# Mutations in a minibinder against V-type proton ATPase subunit E

The target is subunit E of a Eubacteriaceae V-type proton ATPase, possibly a single domain of it. Its site is almost entirely helical and mixes hydrophobic side chains with charged ones.

Target sequence: MAQSTIINRILDKANEDAAEIINRSRQKAEELKKTIQKESDDQIQQMEKDFDQKIQDFEKRNELIFHLEARKNRLFKKRELIDRAFVKAKKAMDQLPEKDWSVLIAEIVASSSRSGSETIKVPEKDYKKYQSSFLSALNKGLKLNGLPGKLTLDSEPAEFESGIMLEGDNYDINGDFDVLLQQVRDKYEREVAAILFEDQDEA

The 85-residue starting minibinder meets this site through its helices 1 and 4: MFLLIILANAFFEELVESIDDEEKAKIFEEINKKLLKMMKNGNEDEAMEYIKEIVDDLDDEDDEDSKDFKDYMKAMYNFLEKESQ

Predicted starting complex, target first:
Amino acid sequence: MAQSTIINRILDKANEDAAEIINRSRQKAEELKKTIQKESDDQIQQMEKDFDQKIQDFEKRNELIFHLEARKNRLFKKRELIDRAFVKAKKAMDQLPEKDWSVLIAEIVASSSRSGSETIKVPEKDYKKYQSSFLSALNKGLKLNGLPGKLTLDSEPAEFESGIMLEGDNYDINGDFDVLLQQVRDKYEREVAAILFEDQDEA
Amino acid sequence: MFLLIILANAFFEELVESIDDEEKAKIFEEINKKLLKMMKNGNEDEAMEYIKEIVDDLDDEDDEDSKDFKDYMKAMYNFLEKESQ
């Protein structure tokens, strides 16, 4: 009876100690599990935030690229149209009727002559027209505008295919049709560009 | 002026080739023909006034073809305005 009672007290103490060890180990394991779960959840949340930011950045970048490409295409379309128009305009000038050609030359002379006594250079193919009556007509027009009307025809022909050059004492005025048409194109192209930039500023 | 008329007509011909609506193309052709006639006759002030009327009428149109023709007319107005100064 007394030996059994002592043995039972030793066993009860050992069982209590073992239970306490197991309980502490379970508590430590549960704490570690919560720590790992917390760190894992934090990593998942950070990955989701990083992914959302990458998606937003990708969408902003693609919208900017689309806008820039649309702007580029509008500019190229307008410039292509002007280029084709210039080719058509050059063909129309090559096919000018005599009346229209005469009006064009007269306009160039009227706007460009400063002294009314310049020497004119013309393409060789046009000499007969000027020698016949056209030089006299140009000089008449200058007199009506208040200039001397004393243009003279140079014996050396102009190097260009069509137009007129006026040579003064210290200046030359280039009335090559191709040069003049290019000047009008450049001015017109600037106005087209100004309108396109104005529309973009409104957006 | 004469060079501008040649270039403007060539530019309009290229513009109108891209217009799918034949009725609209006819309307723009008649407008351009009238405009170039005014310019050829030396009626620059009348031409600029006519351009303003057409641009105002086109402000109500939202389609690409009307917008392109409006831009053409505006460019012509600005060119004429600067040449008169």

All structures and effects on binding described here are computed, and none has been measured. Each variant is built on and compared with the baseline, the best design up to that point. Mutations always refer to the binder, and their contact partners belong to the target.

## The surface around target Tyr188

The first variant is F11Y/E14Y/A75L. Binder Phe11 lies against target Leu81, Ile82, Ala85 and Tyr188, Glu14 forms salt bridges with target Arg84 and Lys88, and Ala75 meets target Tyr188 and Glu191. Predicted affinity decreases. Leu75 reaches additional hydrophobic residues, but Tyr11 loses target Tyr188 and Tyr14 cannot form the salt bridges, losses that may outweigh the added packing.

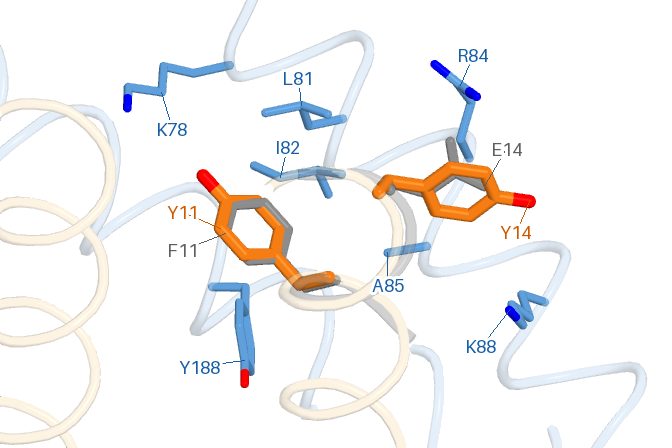
E14Y and F11Y near target Leu81, Arg84, Lys88 and Tyr188, with old side chains gray, new ones orange and target residues blue. The close-ups each come from a single predicted structure, whose polar contacts are dashed; the description keeps to bonds found in a majority of the models.

F79M replaces a helix 4 ring that rests on target Val184, Lys187 and Tyr188. The modelled interaction gets stronger, and this variant becomes the baseline. Met79 trades target Val184 for Glu191, while binder Asn78 gains a hydrogen bond to that glutamate and binder Lys74 a salt bridge to target Asp199. A flexible side chain may let the helix settle more favorably.

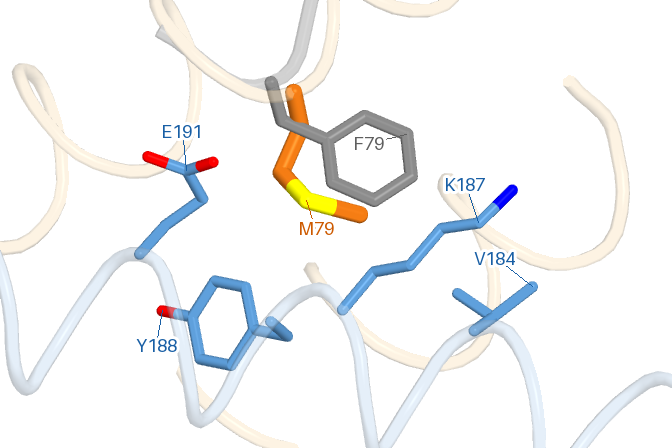
F79M beside target Val184, Lys187, Tyr188 and Glu191.

N78M changes the neighboring asparagine, which hydrogen-bonds to target Glu191. Computed binding goes down. Met78 touches target Glu191 and Ile195, but the hydrogen bond is gone, as is the salt bridge from binder Asp68 to target Lys78. In this setting, the new packing apparently does not repay those losses.

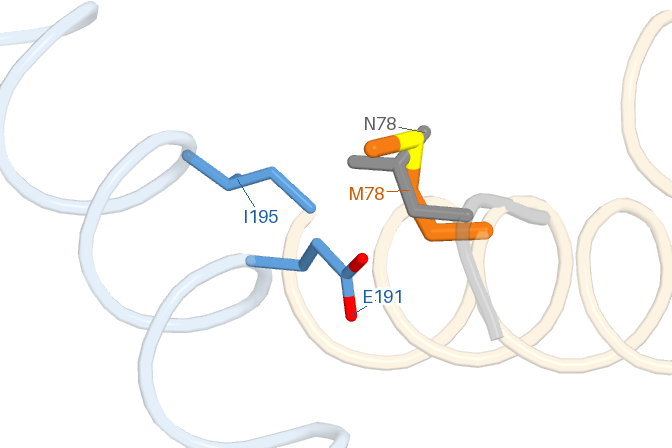
N78M with target Glu191 and Ile195.

In F11I/E22P/D71K, the replaced Phe11 covers the hydrophobic patch around target Ile82, Glu22 in helix 2 has no lasting partner, and Asp71 touches target Ile195 near the like-charged Asp199. The combination is predicted to destabilize the complex. Lys71 pairs with target Asp199 but approaches the positive Lys78, and Ile11 loses target Leu81 and Ile82. Either could contribute, though neither is isolated.

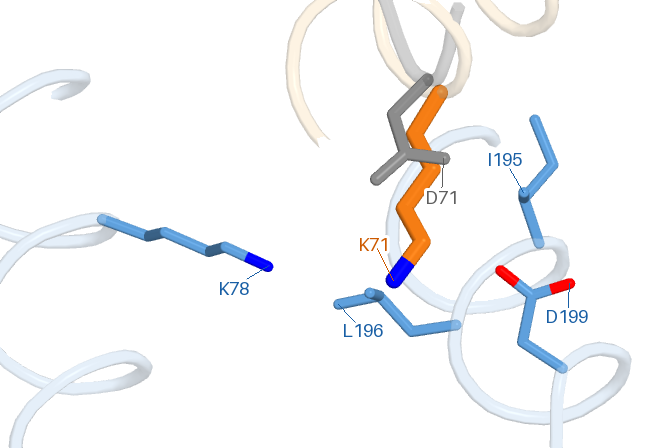
D71K among target Lys78, Ile195, Leu196 and Asp199.

## Binder helix 1 and the surface from target Leu81 to Glu107

M1F/L3A/E14Q/L15F alters the binder's N-terminal stretch. Met1 has a backbone hydrogen bond to target Glu107, and Leu3 sits among target Met93, Leu104, Leu180 and Val184. Glu14 pairs with target Arg84 and Lys88, and Leu15 grazes target Leu81. The modelled interaction gets weaker. Phe1 keeps the backbone bond and Phe15 improves contact with Leu81, so the likelier costs are the packing lost by Ala3 and the salt bridges lost by Gln14.

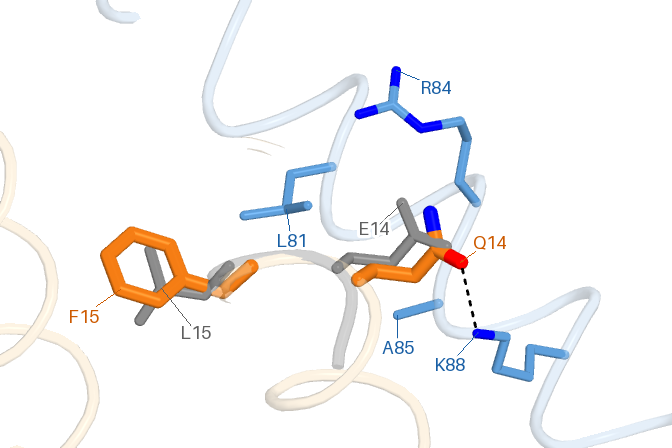
E14Q and L15F facing target Leu81, Arg84, Ala85 and Lys88.

The next variant is L7I/E13A/L15M/K74F. Leu7 contacts target Val184, Arg185 and Tyr188, Leu15 skims target Leu81, and Glu13 and Lys74 pair with target Lys88 and Asp199, respectively. Predicted affinity decreases. Ile7 now meets target Leu181 and Val184, while Met15 remains peripheral. Both salt bridges disappear with little new packing in return, a plausible source of the decline.

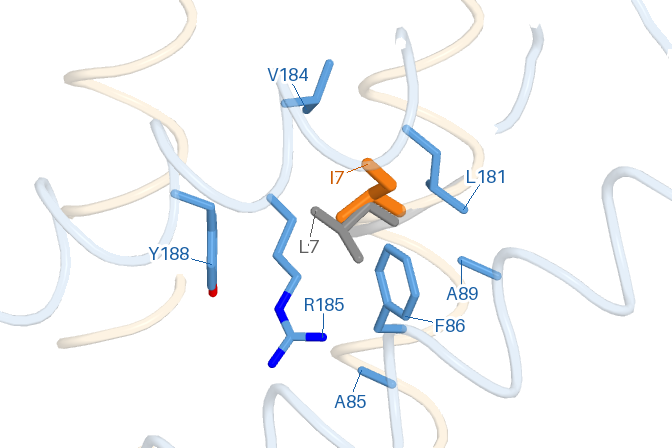
L7I surrounded by target Phe86, Leu181, Val184, Arg185 and Tyr188.

I6L/L7A/A75Q/N78S involves both interface helices. Ile6 rests on target Ala89 and Met93, Leu7 on target Val184, Arg185 and Tyr188, Ala75 on target Tyr188, and Asn78 on target Glu191. Computed binding is essentially unchanged, and the baseline stays. Leu6 adds target Ala92, Ala7 meets target Phe86, Gln75 bonds to the backbone of target Tyr188, and Ser78 preserves the hydrogen bond to Glu191. These contacts may offset the smaller side chain at position 7.

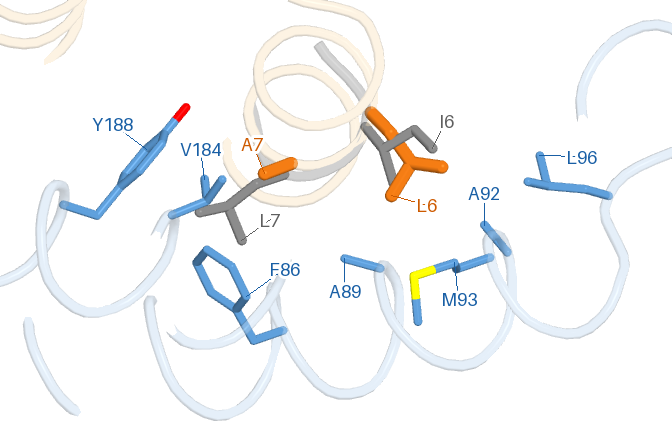
L7A and I6L near target Phe86, Ala89, Ala92 and Met93.

L3Y/A10Y/E14W/M76Y introduces four aromatic residues. Leu3 occupies the hydrophobic cluster around target Met93, Ala10 faces target Ala85, Lys88 and Ala89, Glu14 bridges target Arg84 and Lys88, and Met76 brushes target Tyr188. Predicted affinity decreases sharply. Tyr3 retains only target Leu180 and Trp14 only target Arg84, while Tyr10 and Tyr76 make little or no contact. The rings probably keep helix 1 from seating closely.

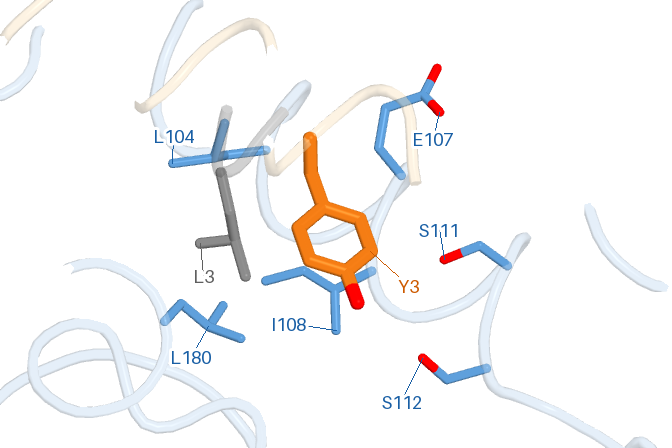
L3Y near target Leu104, Glu107 and Leu180, with the old binder laid onto the new pose.

## Binder helix 4 and the contacts alongside it

F2M/D71K/M76V/N78M combines three helix 4 mutations with one in helix 1. Phe2 contacts target Leu96, Asp100 and Leu104, Asp71 lies near target Asp199, Met76 hardly reaches target Tyr188, and Asn78 bonds to target Glu191. The variant is predicted to stabilize the complex, and all four mutations enter the baseline. Met2 trades target Leu96 for Val103, Lys71 pairs with target Asp199, and Val76 has no steady partner. Met78 spreads across target Tyr188, Glu191, Val192 and Ile195, more widely than when introduced alone, suggesting that its value depends on the accompanying mutations.

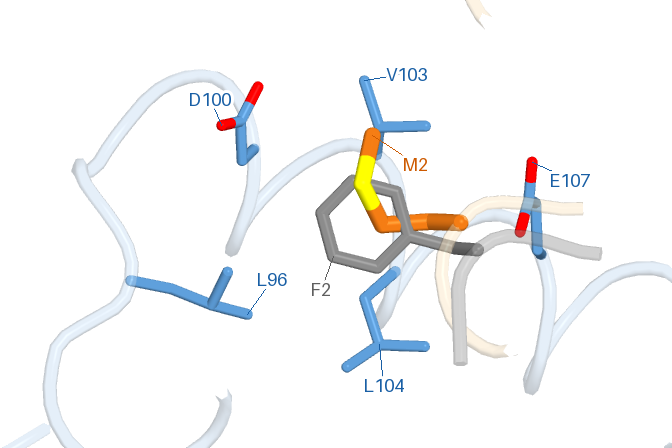
F2M beside target Leu96, Asp100, Val103, Leu104 and Glu107.

E83D shortens a helix 4 glutamate that forms a salt bridge with target Lys187 and a hydrogen bond with target Tyr188. Predicted affinity stays about level, and the baseline keeps Glu83. Asp83 makes neither bond, which suggests that these interactions near the helix end add little net stability.

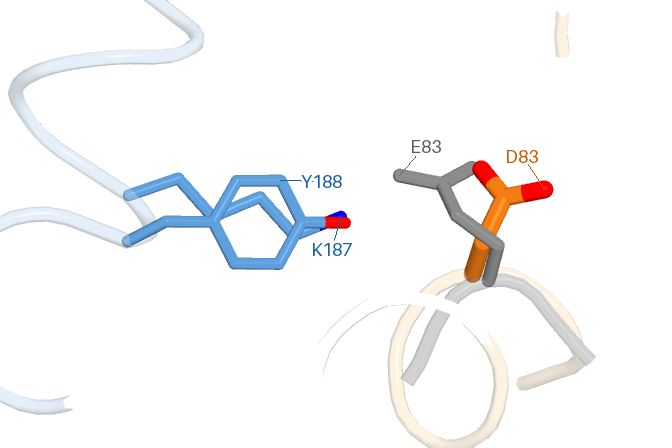
E83D next to target Lys187 and Tyr188.

In I6L/L7F/E14M/M79I, the original Ile6 touches target Ala89, Met93 and Leu96, Leu7 meets target Phe86, Glu14 pairs with target Arg84 and Lys88, and Met79 leans on target Tyr188. Computed binding goes down. Leu6 exchanges target Ala89 for Ala92, Phe7 moves to target Val184 and Arg185, and Ile79 adds target Val192. Met14 keeps the glutamate's neighbors without its salt bridges, pointing to lost charge as one possible cause.

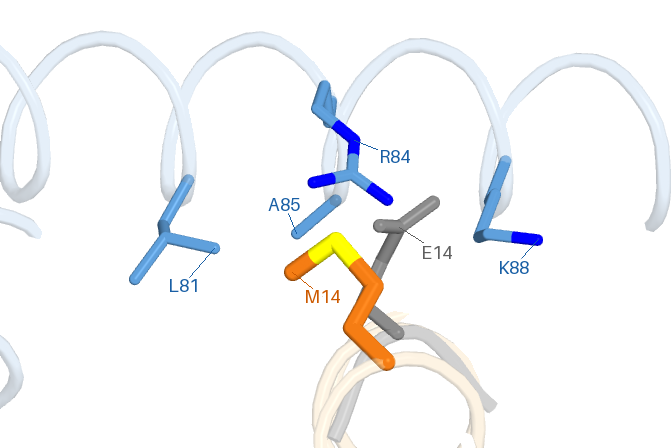
E14M against target Leu81, Arg84, Ala85 and Lys88.

L7K/M79E/E83S changes Leu7 beside target Phe86, Met79 beside target Tyr188, and Glu83, the partner of target Lys187. The modelled interaction gets much weaker. Lys7 shifts to target Val184, Glu79 scarcely reaches target Lys187, and Ser83 loses steady contact. Since E83D gives up the same bonds without evident cost, the charges placed at two hydrophobic positions are the likelier explanation.

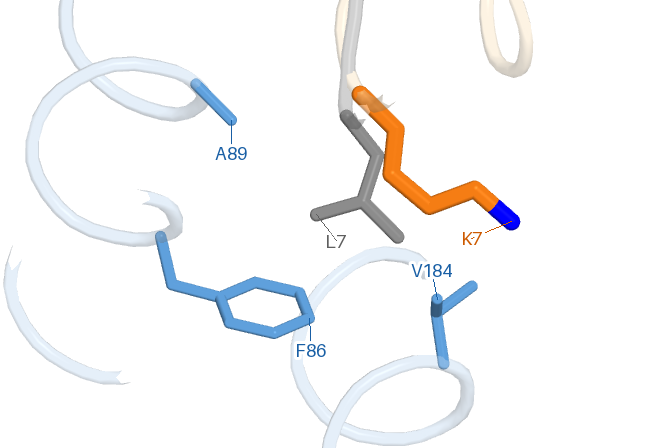
L7K with target Phe86, Ala89 and Val184.

## The patch around target Ala85

M2L/A10L/F11L places three leucines in helix 1. Met2 contacts target Asp100, Val103 and Leu104, Ala10 faces target Ala85, Lys88 and Ala89, and Phe11 spans target Leu81, Ile82, Ala85, Phe86, Val192 and Leu196. Computed binding goes down steeply. Leu2 and Leu10 keep the same partners, whereas Leu11 holds only target Ile82 and Ala85. Binder Ile6 and Glu17 also lose contacts, so extra bulk at position 10 may be displacing the helix.

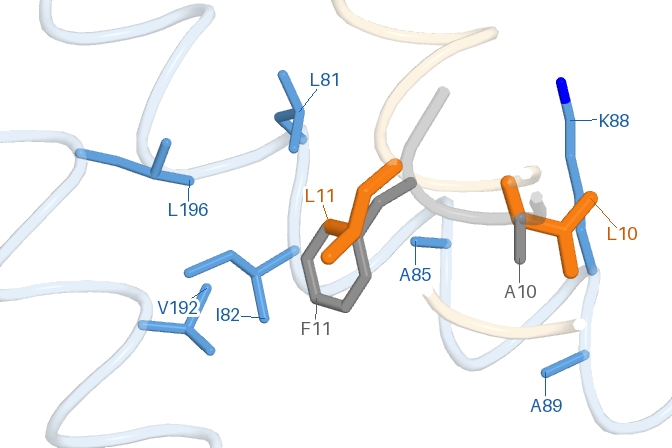
F11L and A10L near target Ile82, Ala85, Ala89, Val192 and Leu196.

F11I/S18L/K71H replaces the same broadly engaged Phe11, along with Ser18, which has no regular partner, and Lys71, which pairs with target Asp199 close to target Lys78. Predicted affinity increases, and the three mutations are carried forward. Ile11 makes only faint contact, but Leu18 extends the helix 1 interface to target Lys77 and Lys78. His71 hydrogen-bonds to the backbone of target Leu196 and avoids the like-charge encounter. Together these gains may outweigh the loss of the ring.

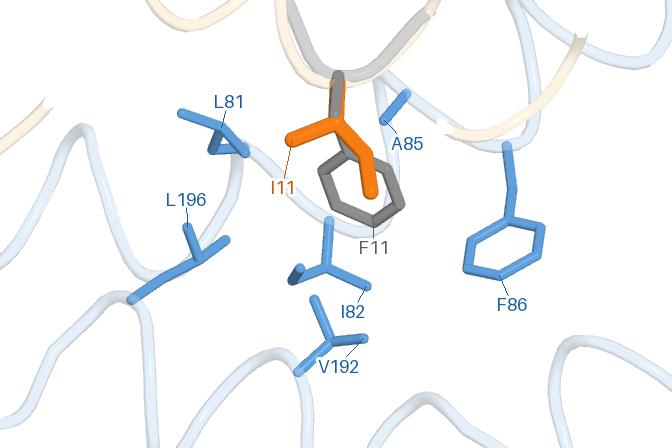
F11I among target Leu81, Ile82, Ala85, Phe86, Val192 and Leu196.

## The binder's N-terminal region and helix 4

In M1L/L4F/M78I/M79F, the outgoing Met1 bonds through its backbone to target Glu107. Binder Leu4, Met78 and Met79 all touch target Tyr188, and the latter two also reach target Val192. The variant is predicted to destabilize the complex substantially. Leu1 keeps the backbone bond, but Phe4 and Ile78 lose steady contact and Phe79 retains only Tyr188. Branched or rigid side chains may follow this surface less well than methionine does.

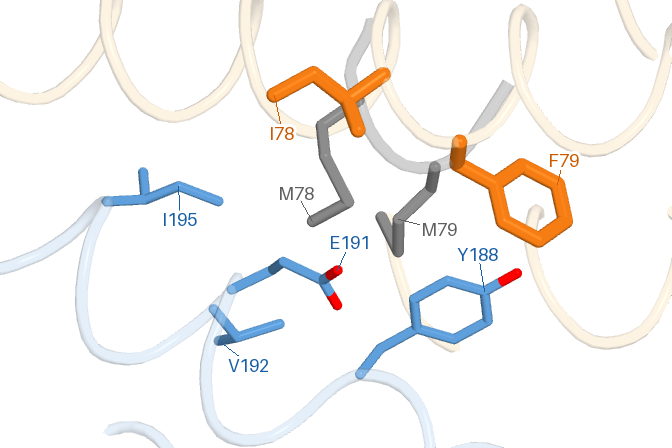
M78I and M79F facing target Tyr188, Glu191, Val192 and Ile195.

L3M/I6M/A10L/E83I alters Leu3 and Ile6, which share target Met93, Ala10 opposite target Ala85 and Ala89, and Glu83, bonded to target Lys187 and Tyr188. A large decrease in predicted affinity follows. Met3 swaps target Val184 for Leu104, Met6 keeps only Met93, and Ile83 disengages. As in the earlier A10L variant, binder Glu17 loses its salt bridge to target Lys88, again consistent with crowding at position 10.

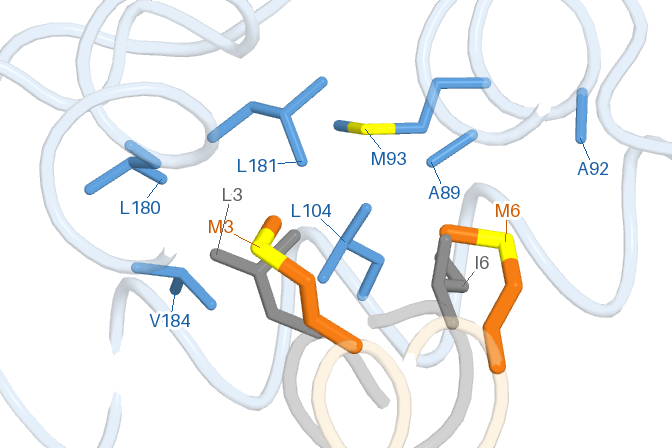
L3M and I6M near target Ala89, Met93, Leu104, Leu180 and Val184.

M1Q/A10G/E13Y changes Met1 at target Glu107, Ala10 at target Ala85, Lys88 and Ala89, and Glu13, which also lies along that lysine. The modelled interaction gets weaker. All three new residues make only glancing contact. Glycine removes alanine's methyl group and tends to loosen helices, which may account for part of the effect.

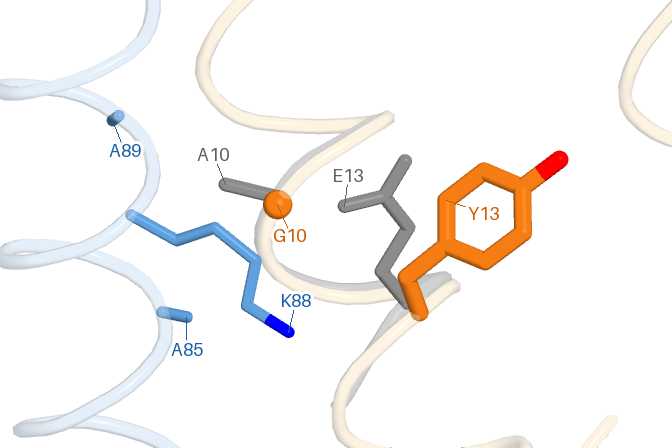
A10G and E13Y opposite target Ala85, Lys88 and Ala89.

K67N/H71V/M79Y/E83Q runs along helix 4. Lys67 grazes target Asp199, His71 bonds to the backbone of target Leu196, Met79 covers target Tyr188 and Val192, and Glu83 pairs with target Lys187. Computed binding goes down. Asn67 and Gln83 have no lasting partners, Val71 loses the hydrogen bond, and Tyr79 shifts to target Val184 and Lys187. The changes at positions 71 and 79 seem the most probable causes.

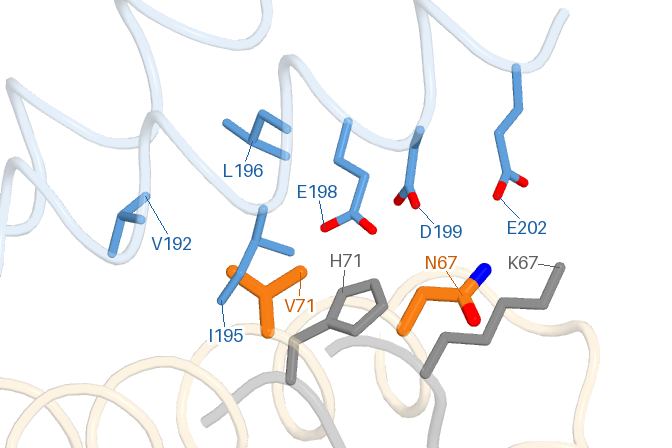
H71V and K67N near target Val192, Ile195, Leu196 and Asp199.

## The complete interface

The best design carries F2M/F11I/S18L/D71H/M76V/N78M/F79M. Its predicted binding is far stronger than that of the starting design, and its interface is modelled with confidence.

Final sequence: MMLLIILANAIFEELVELIDDEEKAKIFEEINKKLLKMMKNGNEDEAMEYIKEIVDDLDDEDDEDSKDFKHYMKAVYMMLEKESQ

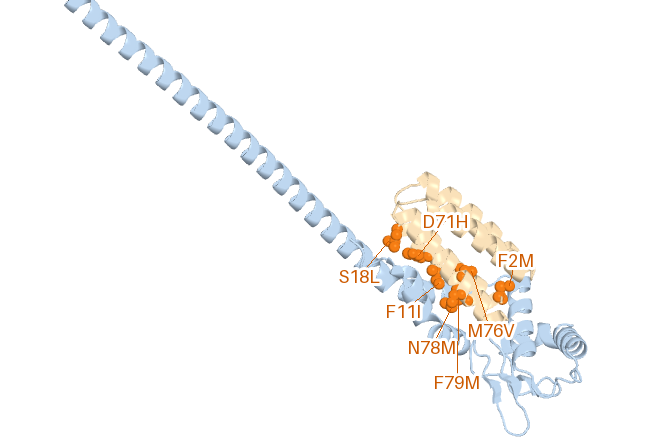
The whole final complex, with the target pale blue, the binder pale orange and side chains that differ from the start as orange spheres.

On binder helix 1, the predictions favor aliphatic side chains such as Leu3 and Ile6 against the surface around target Met93, and alanine at position 10 opposite target Ala85 and Ala89. They also favor glutamate at position 14, paired with target Arg84 and Lys88. Every variant that replaces Leu3, Ala10 or Glu14 has lower predicted affinity, although each carries other mutations too. Position 11 need not be aromatic when Leu18 and His71 are present.

On binder helix 4, the predictions favor flexible hydrophobic residues over target Tyr188 and Val192. Met79 is the only gain isolated by a single mutation, while Met78 is unfavorable alone and enters only in combination. At position 71, the favored designs offer a polar partner to target Asp199 or the backbone of target Leu196. The bonds made by binder Glu83 appear dispensable.

The predictions argue against bulky residues or glycine at binder position 10, neutral residues at 14, charges at 7 and 79, aromatic rings at 79, and several large rings added together along helix 1.